# Shaping a minibinder against ThiS

Our target was the sulfur carrier protein ThiS from Bacteroidota.

Target sequence: MKIILNNREEVFEQDKITVNQLLELKSFSFKMLVIKLNGQLIKKTDYDTTFVQDGDDLMVLHLISGG

Starting binder: DHFYPNEEIEEVLEELSGYPPEVRLFVRIRLEMANLMELMGDFNRMKRRGELSDEDERYLMELMMAKHRYIQRLVRRYRRLLAQ

In silico complex, binder last:
């Protein structure tokens, strides 16, 4: 699938995955995440049941930068 | 309705690489505050609509509080730079 992830084009081999599966693939292991899918805030309790697929706009925000 | 992901914040700061550290830090603080304000807006909308379980509400409140504390640390660093 091809999606927009954090305002950049990203290609995944999978056609459809859950939010949690995407976080694992990207190694996003931070505890304090905000996720928006197509402009909608995704509740943490929905991460395993919310699917990301071709053409989606996904925002994964780490609230505390290491920087 | 715009979140600034970390990559976008870093791009903005790269464009300011010729500016003093306090200017770059001030801009970072504003972008991080914008992210907190956006999250607070989303939280308030979902709460008004009855879309949040107690667990989700507690989690989002924890996130907002942690973000606020992080921004306060950035503000303290900014004030120290101005005092030099």
């Amino acid at each position: 699938m091809k999606i927009i992830l954090n305002n950049r084009e990203e290609v995944f081999e999978q056609d459809k995955i859950t939010v949690n599966q995407l976080l694992e693939l990207k190694s996003f292991s931070f505890k304090m995440l905000v996720i928006k899918l197509n402009g909608q805030l995704i509740k943490k309790t929905d991460y395993d049941t919310t699917f990301v697929q071709d053409g989606d706009d996904l925002m994964v925000l780490h609230l505390i930068s290491g920087g | 309705d715009h979140f600034y992901p970390n990559e976008e914040i870093e791009e903005v700061l790269e464009e300011l690489s010729g500016y003093p550290p306090e200017v770059r830090l001030f801009v970072r603080i504003r972008l991080e505050m914008a992210n907190l304000m956006e999250l607070m807006g989303d939280f308030n909308r979902m709460k008004r609509r009855g879309e949040l379980s107690d667990e989700d509400e507690r989690y989002l409140m924890e996130l907002m509080m942690a973000k606020h504390r992080y921004i306060q640390r950035l503000v303290r660093r900014y004030r120290r730079l101005l005092a030099q």

Every structure and binding outcome here was predicted by computation, and none was measured.

## Round 1: p.Phe3Met + p.Glu38Asp

We began with binder Phe3, in the opening loop, which lay against target Val34, Lys36, Met59 and Leu61. Binder Glu38, in helix 2, formed a salt bridge with that lysine.

The variant was more likely to bind, by the model, and became the running best. Met3 kept all those partners except target Met59, and the shorter Asp38 preserved the bridge. Flexible methionine may have suited this largely nonpolar patch, but the contacts did not explain the gain.

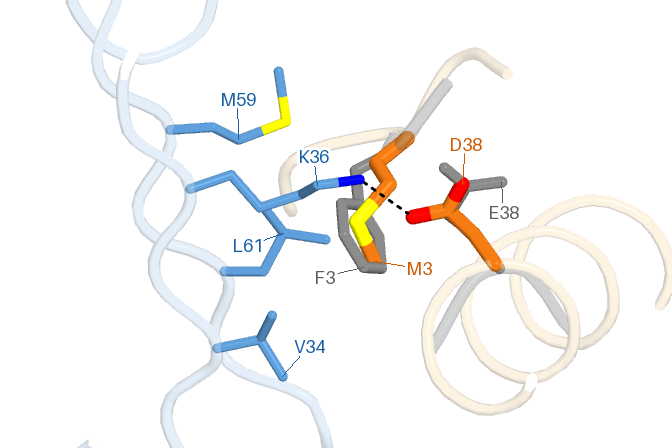
Here are p.Phe3Met + p.Glu38Asp, with old side chains gray, new ones orange, and target Val34, Lys36, Met59 and Leu61 blue. Dashes in these pictures mark polar contacts in a single prediction; the text counts only contacts that most of the models share.

## Round 2: p.Asn6Phe + p.Glu51Asn + p.Leu60Gly

In the binder, Asn6 of helix 1 hydrogen-bonded to target His62's backbone, loop residue Glu51 bonded through its backbone to target Lys43, and Leu60 of helix 3 touched target Leu41.

These mutations were expected to hurt badly. Asn51 added a hydrogen bond, but Phe6 only grazed target Ser65, and Gly60 lost steady contact. Glycine probably cost both packing and helix stability.

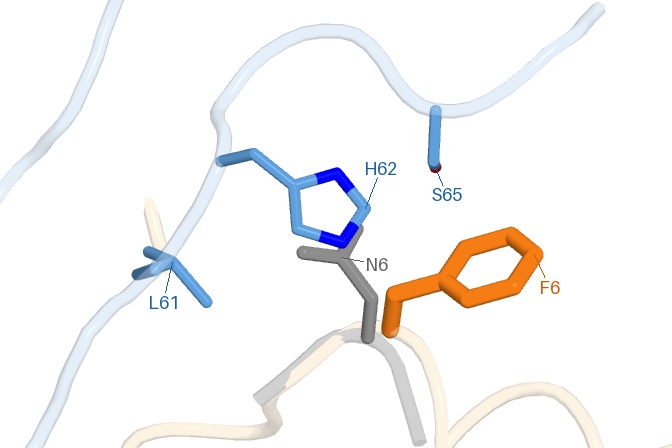
This is p.Asn6Phe beside target Leu61, His62 and Ser65.

## Round 3: p.Asn6Glu + p.Leu52Tyr + p.Leu63Ala

Binder Asn6 held target His62, and the binder's loop residue Leu52 leaned on target Lys43. Binder Leu63, in helix 3, met the target's Met32 and Leu63.

The model made this design less likely to bind. Glu6 bonded to target Ser65 instead, Tyr52 had no steady partner, and Ala63 no longer reached target Met32. Binder Leu39 and Met46 also lost target Leu41, suggesting looser hydrophobic packing.

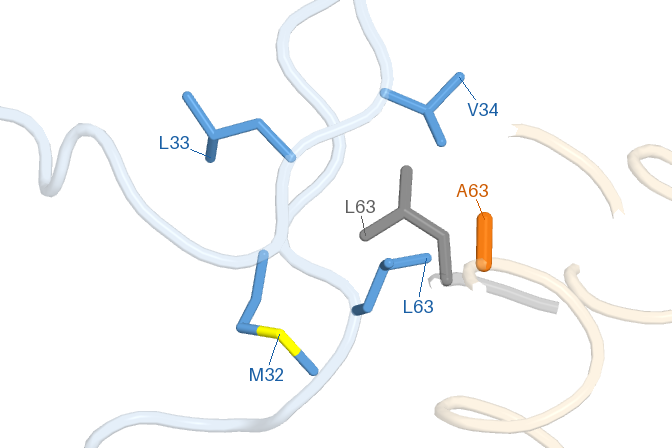
Target Met32, Leu33, Val34 and Leu63 appear with p.Leu63Ala.

## Round 4: p.Leu39Ala + p.Tyr59Leu

Binder Leu39, in helix 2, covered target Val34 and Leu41. From helix 3, binder Tyr59 touched target Lys44 and hydrogen-bonded to the backbone of target Lys31 and Leu33.

Binding became far less likely, by the model, which could not place the binder reliably. Alanine may have left a hydrophobic gap, and leucine's side chain could not supply tyrosine's hydrogen bonds.

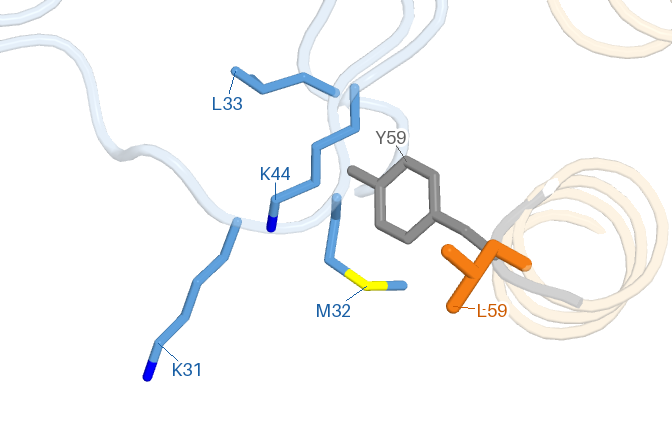
We see p.Tyr59Leu with target Lys31, Met32, Leu33 and Lys44.

## Round 5: p.Pro5Ser + p.Asp38Glu

Back in the opening loop, binder Pro5 rested on target Asn6 and Met59, while binder Asp38 paired with target Lys36.

Predicted binding hardly moved, so we kept the running best. Both replacements retained those contacts, although binder Tyr59 lost its bond to target Leu33. Either acid could apparently reach the flexible lysine.

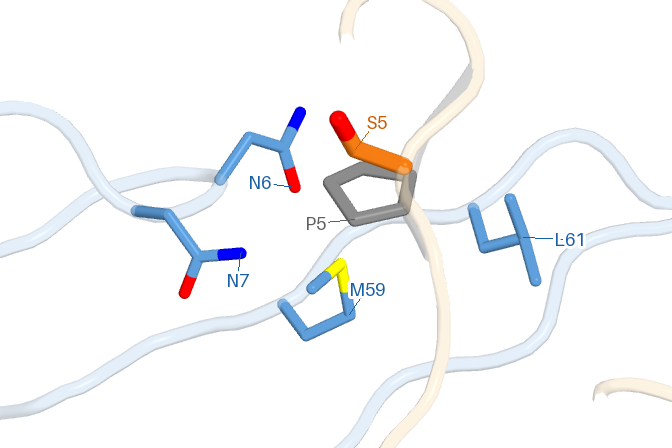
This view shows p.Pro5Ser with target Asn6, Asn7, Met59 and Leu61.

## Round 6: p.Glu11Val + p.Glu51Pro + p.Leu63Asp

Binder Glu11, in helix 1, formed a salt bridge with target Arg8. Binder Glu51's backbone bonded to target Lys43, and binder Leu63 sat against target Met32 and Leu63.

The trio was expected to hurt greatly, and no dependable pose emerged. Burying aspartate among nonpolar groups was one plausible cost, but valine also removed a charge and proline constrained the loop.

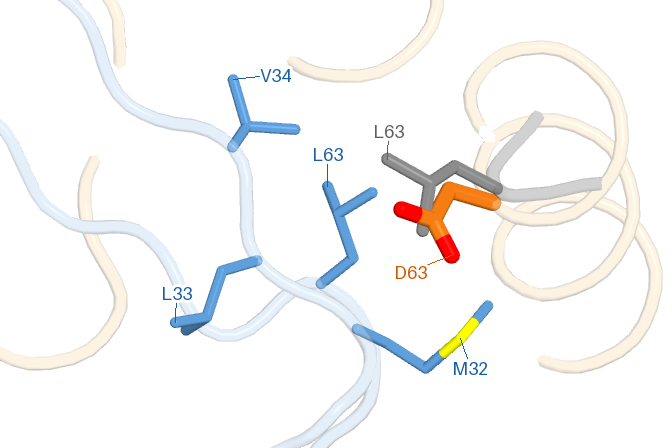
Here p.Leu63Asp is laid onto the earlier pose, beside target Met32, Leu33, Val34 and Leu63.

## Round 7: p.Leu39Phe + p.Tyr59Asp

We returned to binder Leu39, over target Val34 and Leu41, and binder Tyr59, beside target Lys31, Leu33 and Lys44.

This variant was about as likely to bind, by the model, and was not kept. Phe39 additionally reached target Leu63, Asp59 lost steady contact, and binder Asp56 gained a salt bridge to target Lys43 while loosening its hold on target Thr45. Either the tyrosine was dispensable or the gains offset its loss.

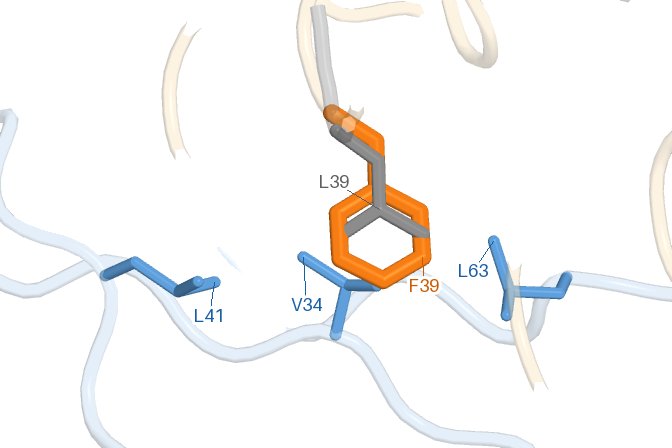
Target Val34, Leu41 and Leu63 accompany p.Leu39Phe.

## Round 8: p.Met3Ala + p.Glu11Lys + p.Tyr59Gln

Binder Met3 covered target Val34, Lys36 and Leu61, binder Glu11 paired with target Arg8, and binder Tyr59 bonded to the target's backbone.

By the model, this design was much less likely to bind, and its placement was uncertain. Alanine offered little packing surface, and Lys11 may have repelled target Arg8.

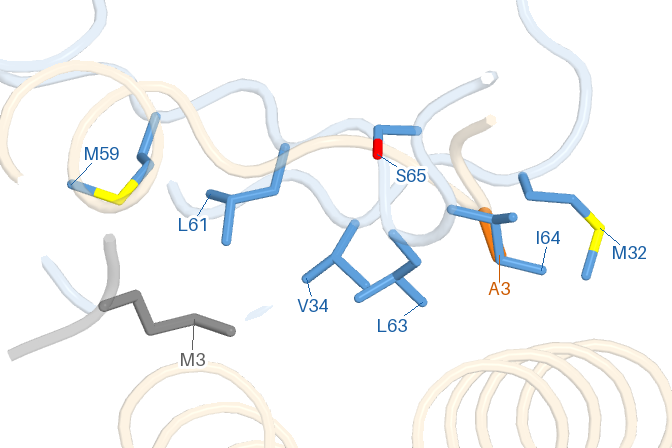
Overlaid on the earlier pose, p.Met3Ala appears with target residues including Val34, Met59 and Leu61.

## Round 9: p.Asn35Met + p.Leu63Tyr

In helix 2, binder Asn35 touched target Leu61, while binder Leu63 met target Met32 and Leu63.

The pair was expected to hurt severely, leaving no trustworthy complex to inspect. Tyrosine may have been too bulky for the leucine's space, though Met35 could also have contributed.

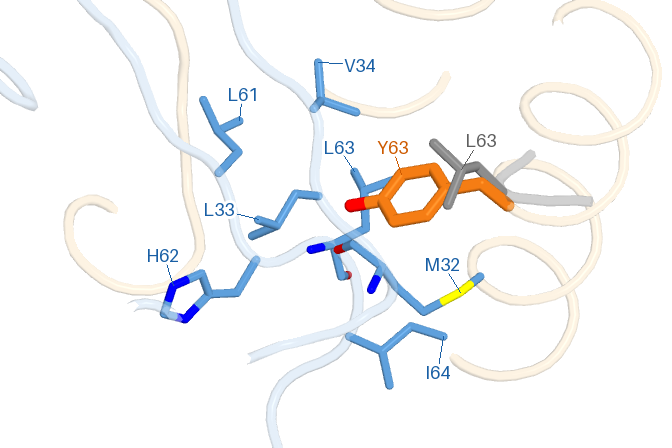
On the earlier pose, p.Leu63Tyr is shown with target Met32 to Val34 and Leu61 to Ile64.

## Round 10: p.Pro5Ala + p.Tyr59Glu

Binder Pro5 contacted target Asn6 and Met59, and binder Tyr59 engaged target Lys31, Leu33 and Lys44.

These mutations were expected neither to help nor to hurt, and the running best stood. Ala5 kept proline's partners, while Glu59 merely brushed target Lys44. Binder Leu39 gained target Leu63, and binder Asp56 bridged to target Lys43. Losing the tyrosine was tolerated again, pointing tentatively to Ala39 as the trouble in round 4.

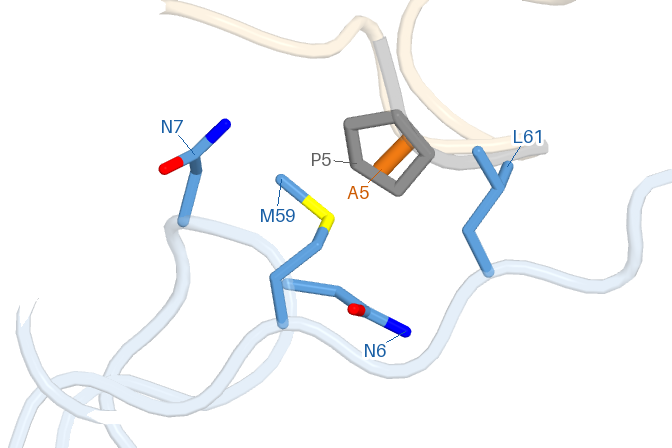
This is p.Pro5Ala near target Asn6, Asn7, Met59 and Leu61.

## Round 11: p.His2Gln + p.Asp56Gly + p.Leu63Lys

The binder's loop residue His2 scarcely reached target Asn7. In helix 3, binder Asp56 touched target Lys43 and hydrogen-bonded to target Thr45's side chain and backbone, while binder Leu63 met target Met32 and Leu63.

The model found binding far less likely and settled on no clear arrangement. Glycine removed a polar anchor, and lysine probably brought charge into a nonpolar patch.

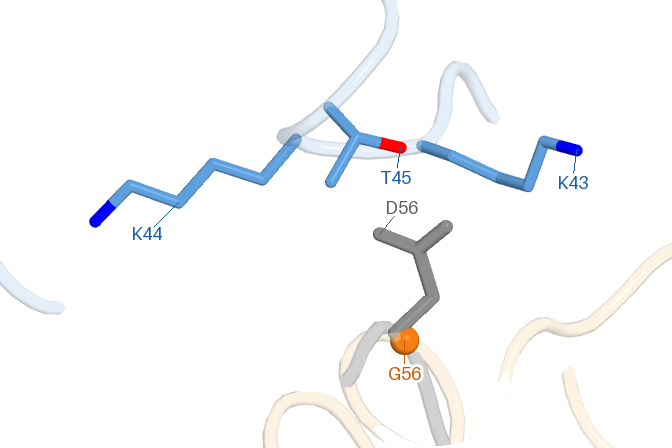
Here p.Asp56Gly is superimposed on the earlier pose, with target Lys43, Lys44 and Thr45.

## Round 12: p.Pro5Gln + p.Glu51Tyr + p.Tyr70Thr

Binder Pro5 lay on target Asn6 and Met59, binder Glu51 bonded to target Lys43, and binder Tyr70, in helix 3, rested against target Ile64.

This combination was expected to hurt a great deal. Without a reliable pose, the cause stayed open: Gln5 may have crowded the target, or Thr70 may have fallen short of target Ile64.

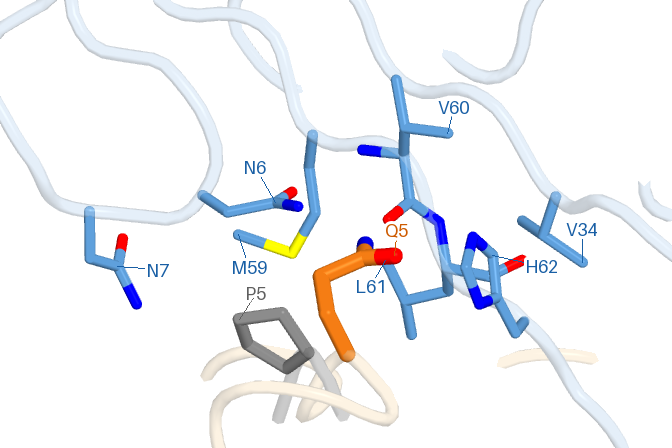
Placed on the earlier pose, p.Pro5Gln appears with target residues including Asn6, Asn7, Met59 and Leu61.

## Round 13: p.Pro5Ala + p.Asp38Ser + p.Gln72Arg

Binder Pro5 touched target Asn6 and Met59, and binder Asp38 paired with target Lys36. Binder Gln72, in helix 3, had no steady target partner.

The mutations were expected to help, and all entered the running best. Ala5 kept only target Asn6, Ser38 just skimmed target Lys36, and Arg72 made no steady contact. Binder Asn6 gained a hydrogen bond to target His62, but contacts with target Leu61, Leu63 and Ile64 were lost. The salt bridge from position 38 seemed dispensable, though the contacts left the gain largely unexplained.

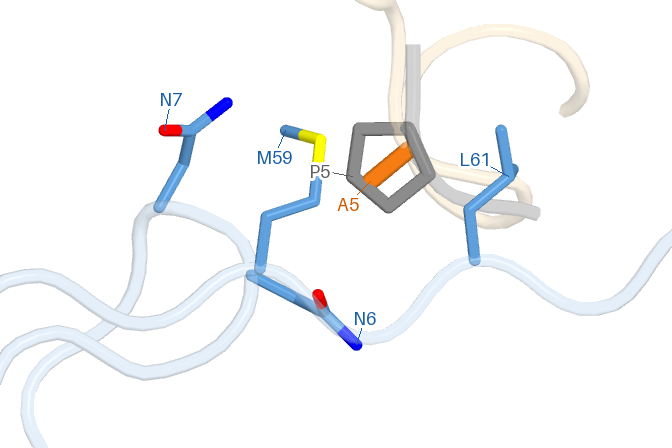
Target Asn6, Asn7, Met59 and Leu61 are drawn with p.Pro5Ala.

## Round 14: p.Glu11Ile + p.Ser38His

Binder Glu11 still bridged to target Arg8, and binder Ser38 lightly touched target Lys36.

The variant was less likely to bind, by the model. His38 hydrogen-bonded to target Lys36, and contacts with target Leu63 and Ile64 returned, but Ile11 had no steady partner. Losing the charge pair probably outweighed those gains.

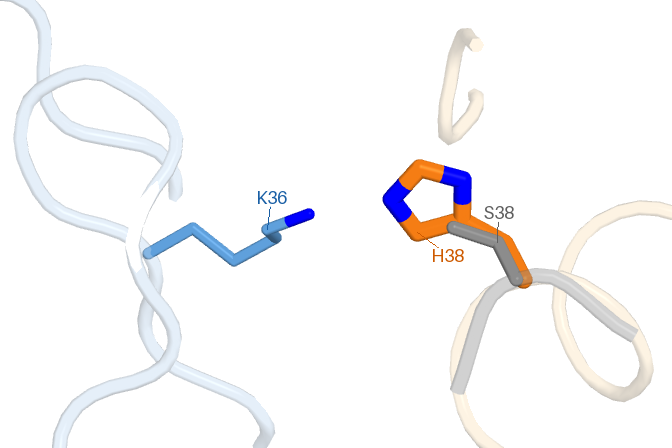
We see p.Ser38His beside target Lys36.

## Round 15: p.Glu8Gln + p.Lys67Gln

Binder Glu8, in helix 1, touched and hydrogen-bonded to target Asn7. Binder Lys67, in helix 3, lay along target Leu63.

By the model, binding became more likely, giving a new running best. Both glutamines kept the packing, although the bond to target Asn7 disappeared. Binder Glu62 now reached target Met32, and binder Tyr70 regained target Ile64. A neutral side chain may have suited target Leu63 better, but neither mutation was tested alone.

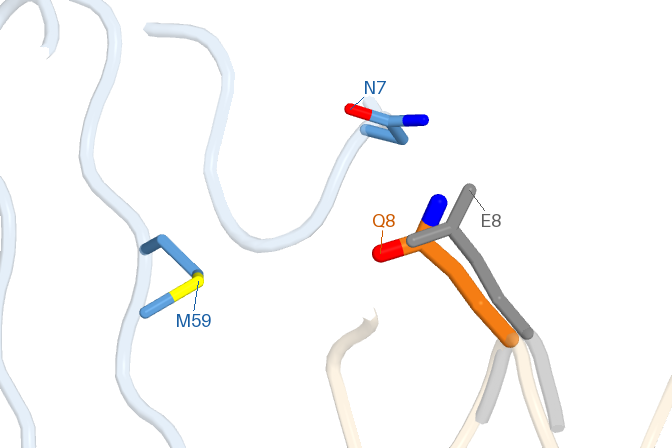
This view shows p.Glu8Gln with target Asn7 and Met59.

## Round 16: p.Glu62Leu + p.Arg73Asn

Along helix 3, binder Glu62 touched target Met32, and binder Arg73 grazed target Ile64, Gly66 and Gly67.

The pair was expected to make little difference and was not kept. Neither new residue held a steady contact, suggesting that these positions contributed little.

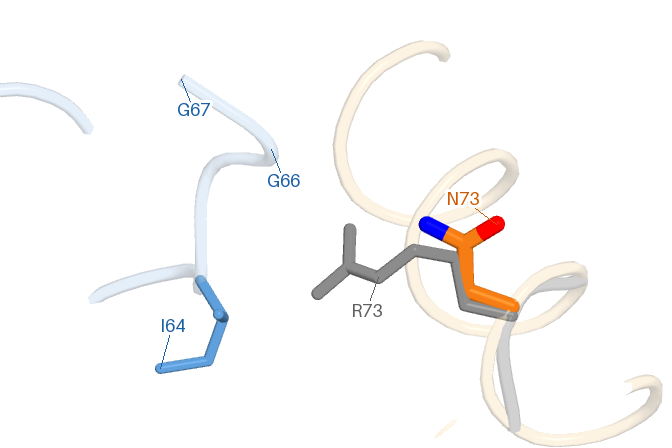
Here is p.Arg73Asn with target Ile64, Gly66 and Gly67.

## What the predictions favored

The overall best came from round 15 and was far more likely to bind than the start, by the model, with a confidently predicted interface. It carried p.Phe3Met + p.Pro5Ala + p.Glu8Gln + p.Glu38Ser + p.Lys67Gln + p.Gln72Arg.

Final binder: DHMYANEQIEEVLEELSGYPPEVRLFVRIRLEMANLMSLMGDFNRMKRRGELSDEDERYLMELMMAQHRYIRRLVRRYRRLLAQ

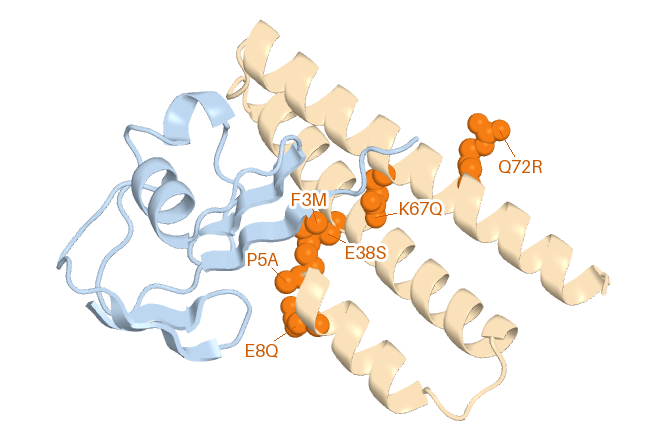
The whole final complex shows the target in pale blue, the binder in pale orange, and side chains changed from the start as orange spheres.

Because mutations always came in groups, these lessons remained inferences. The predictions favored nonpolar cover for the target's strands and nearby loops: binder Met3 on target Val34 and Met59, leucine or phenylalanine at binder position 39, binder Met46 and Leu60 on target Leu41, and binder Tyr70 on target Ile64. Binder Leu63 stood out, since every design with a smaller, aromatic or charged replacement fared worse.

Around that core, they favored binder Glu11 opposite target Arg8, binder Asn6 at target His62, and binder Asp56 at target Thr45. Binder Asp1 and Asp42 paired with target Lys36, so position 38 apparently needed no acid. A small residue suited binder position 5, glutamine suited 8 and 67, and 59 could accept acids.

What they counselled against was trimming the core to alanine or glycine, putting charge or bulk at binder position 63, and giving up the acid facing target Arg8.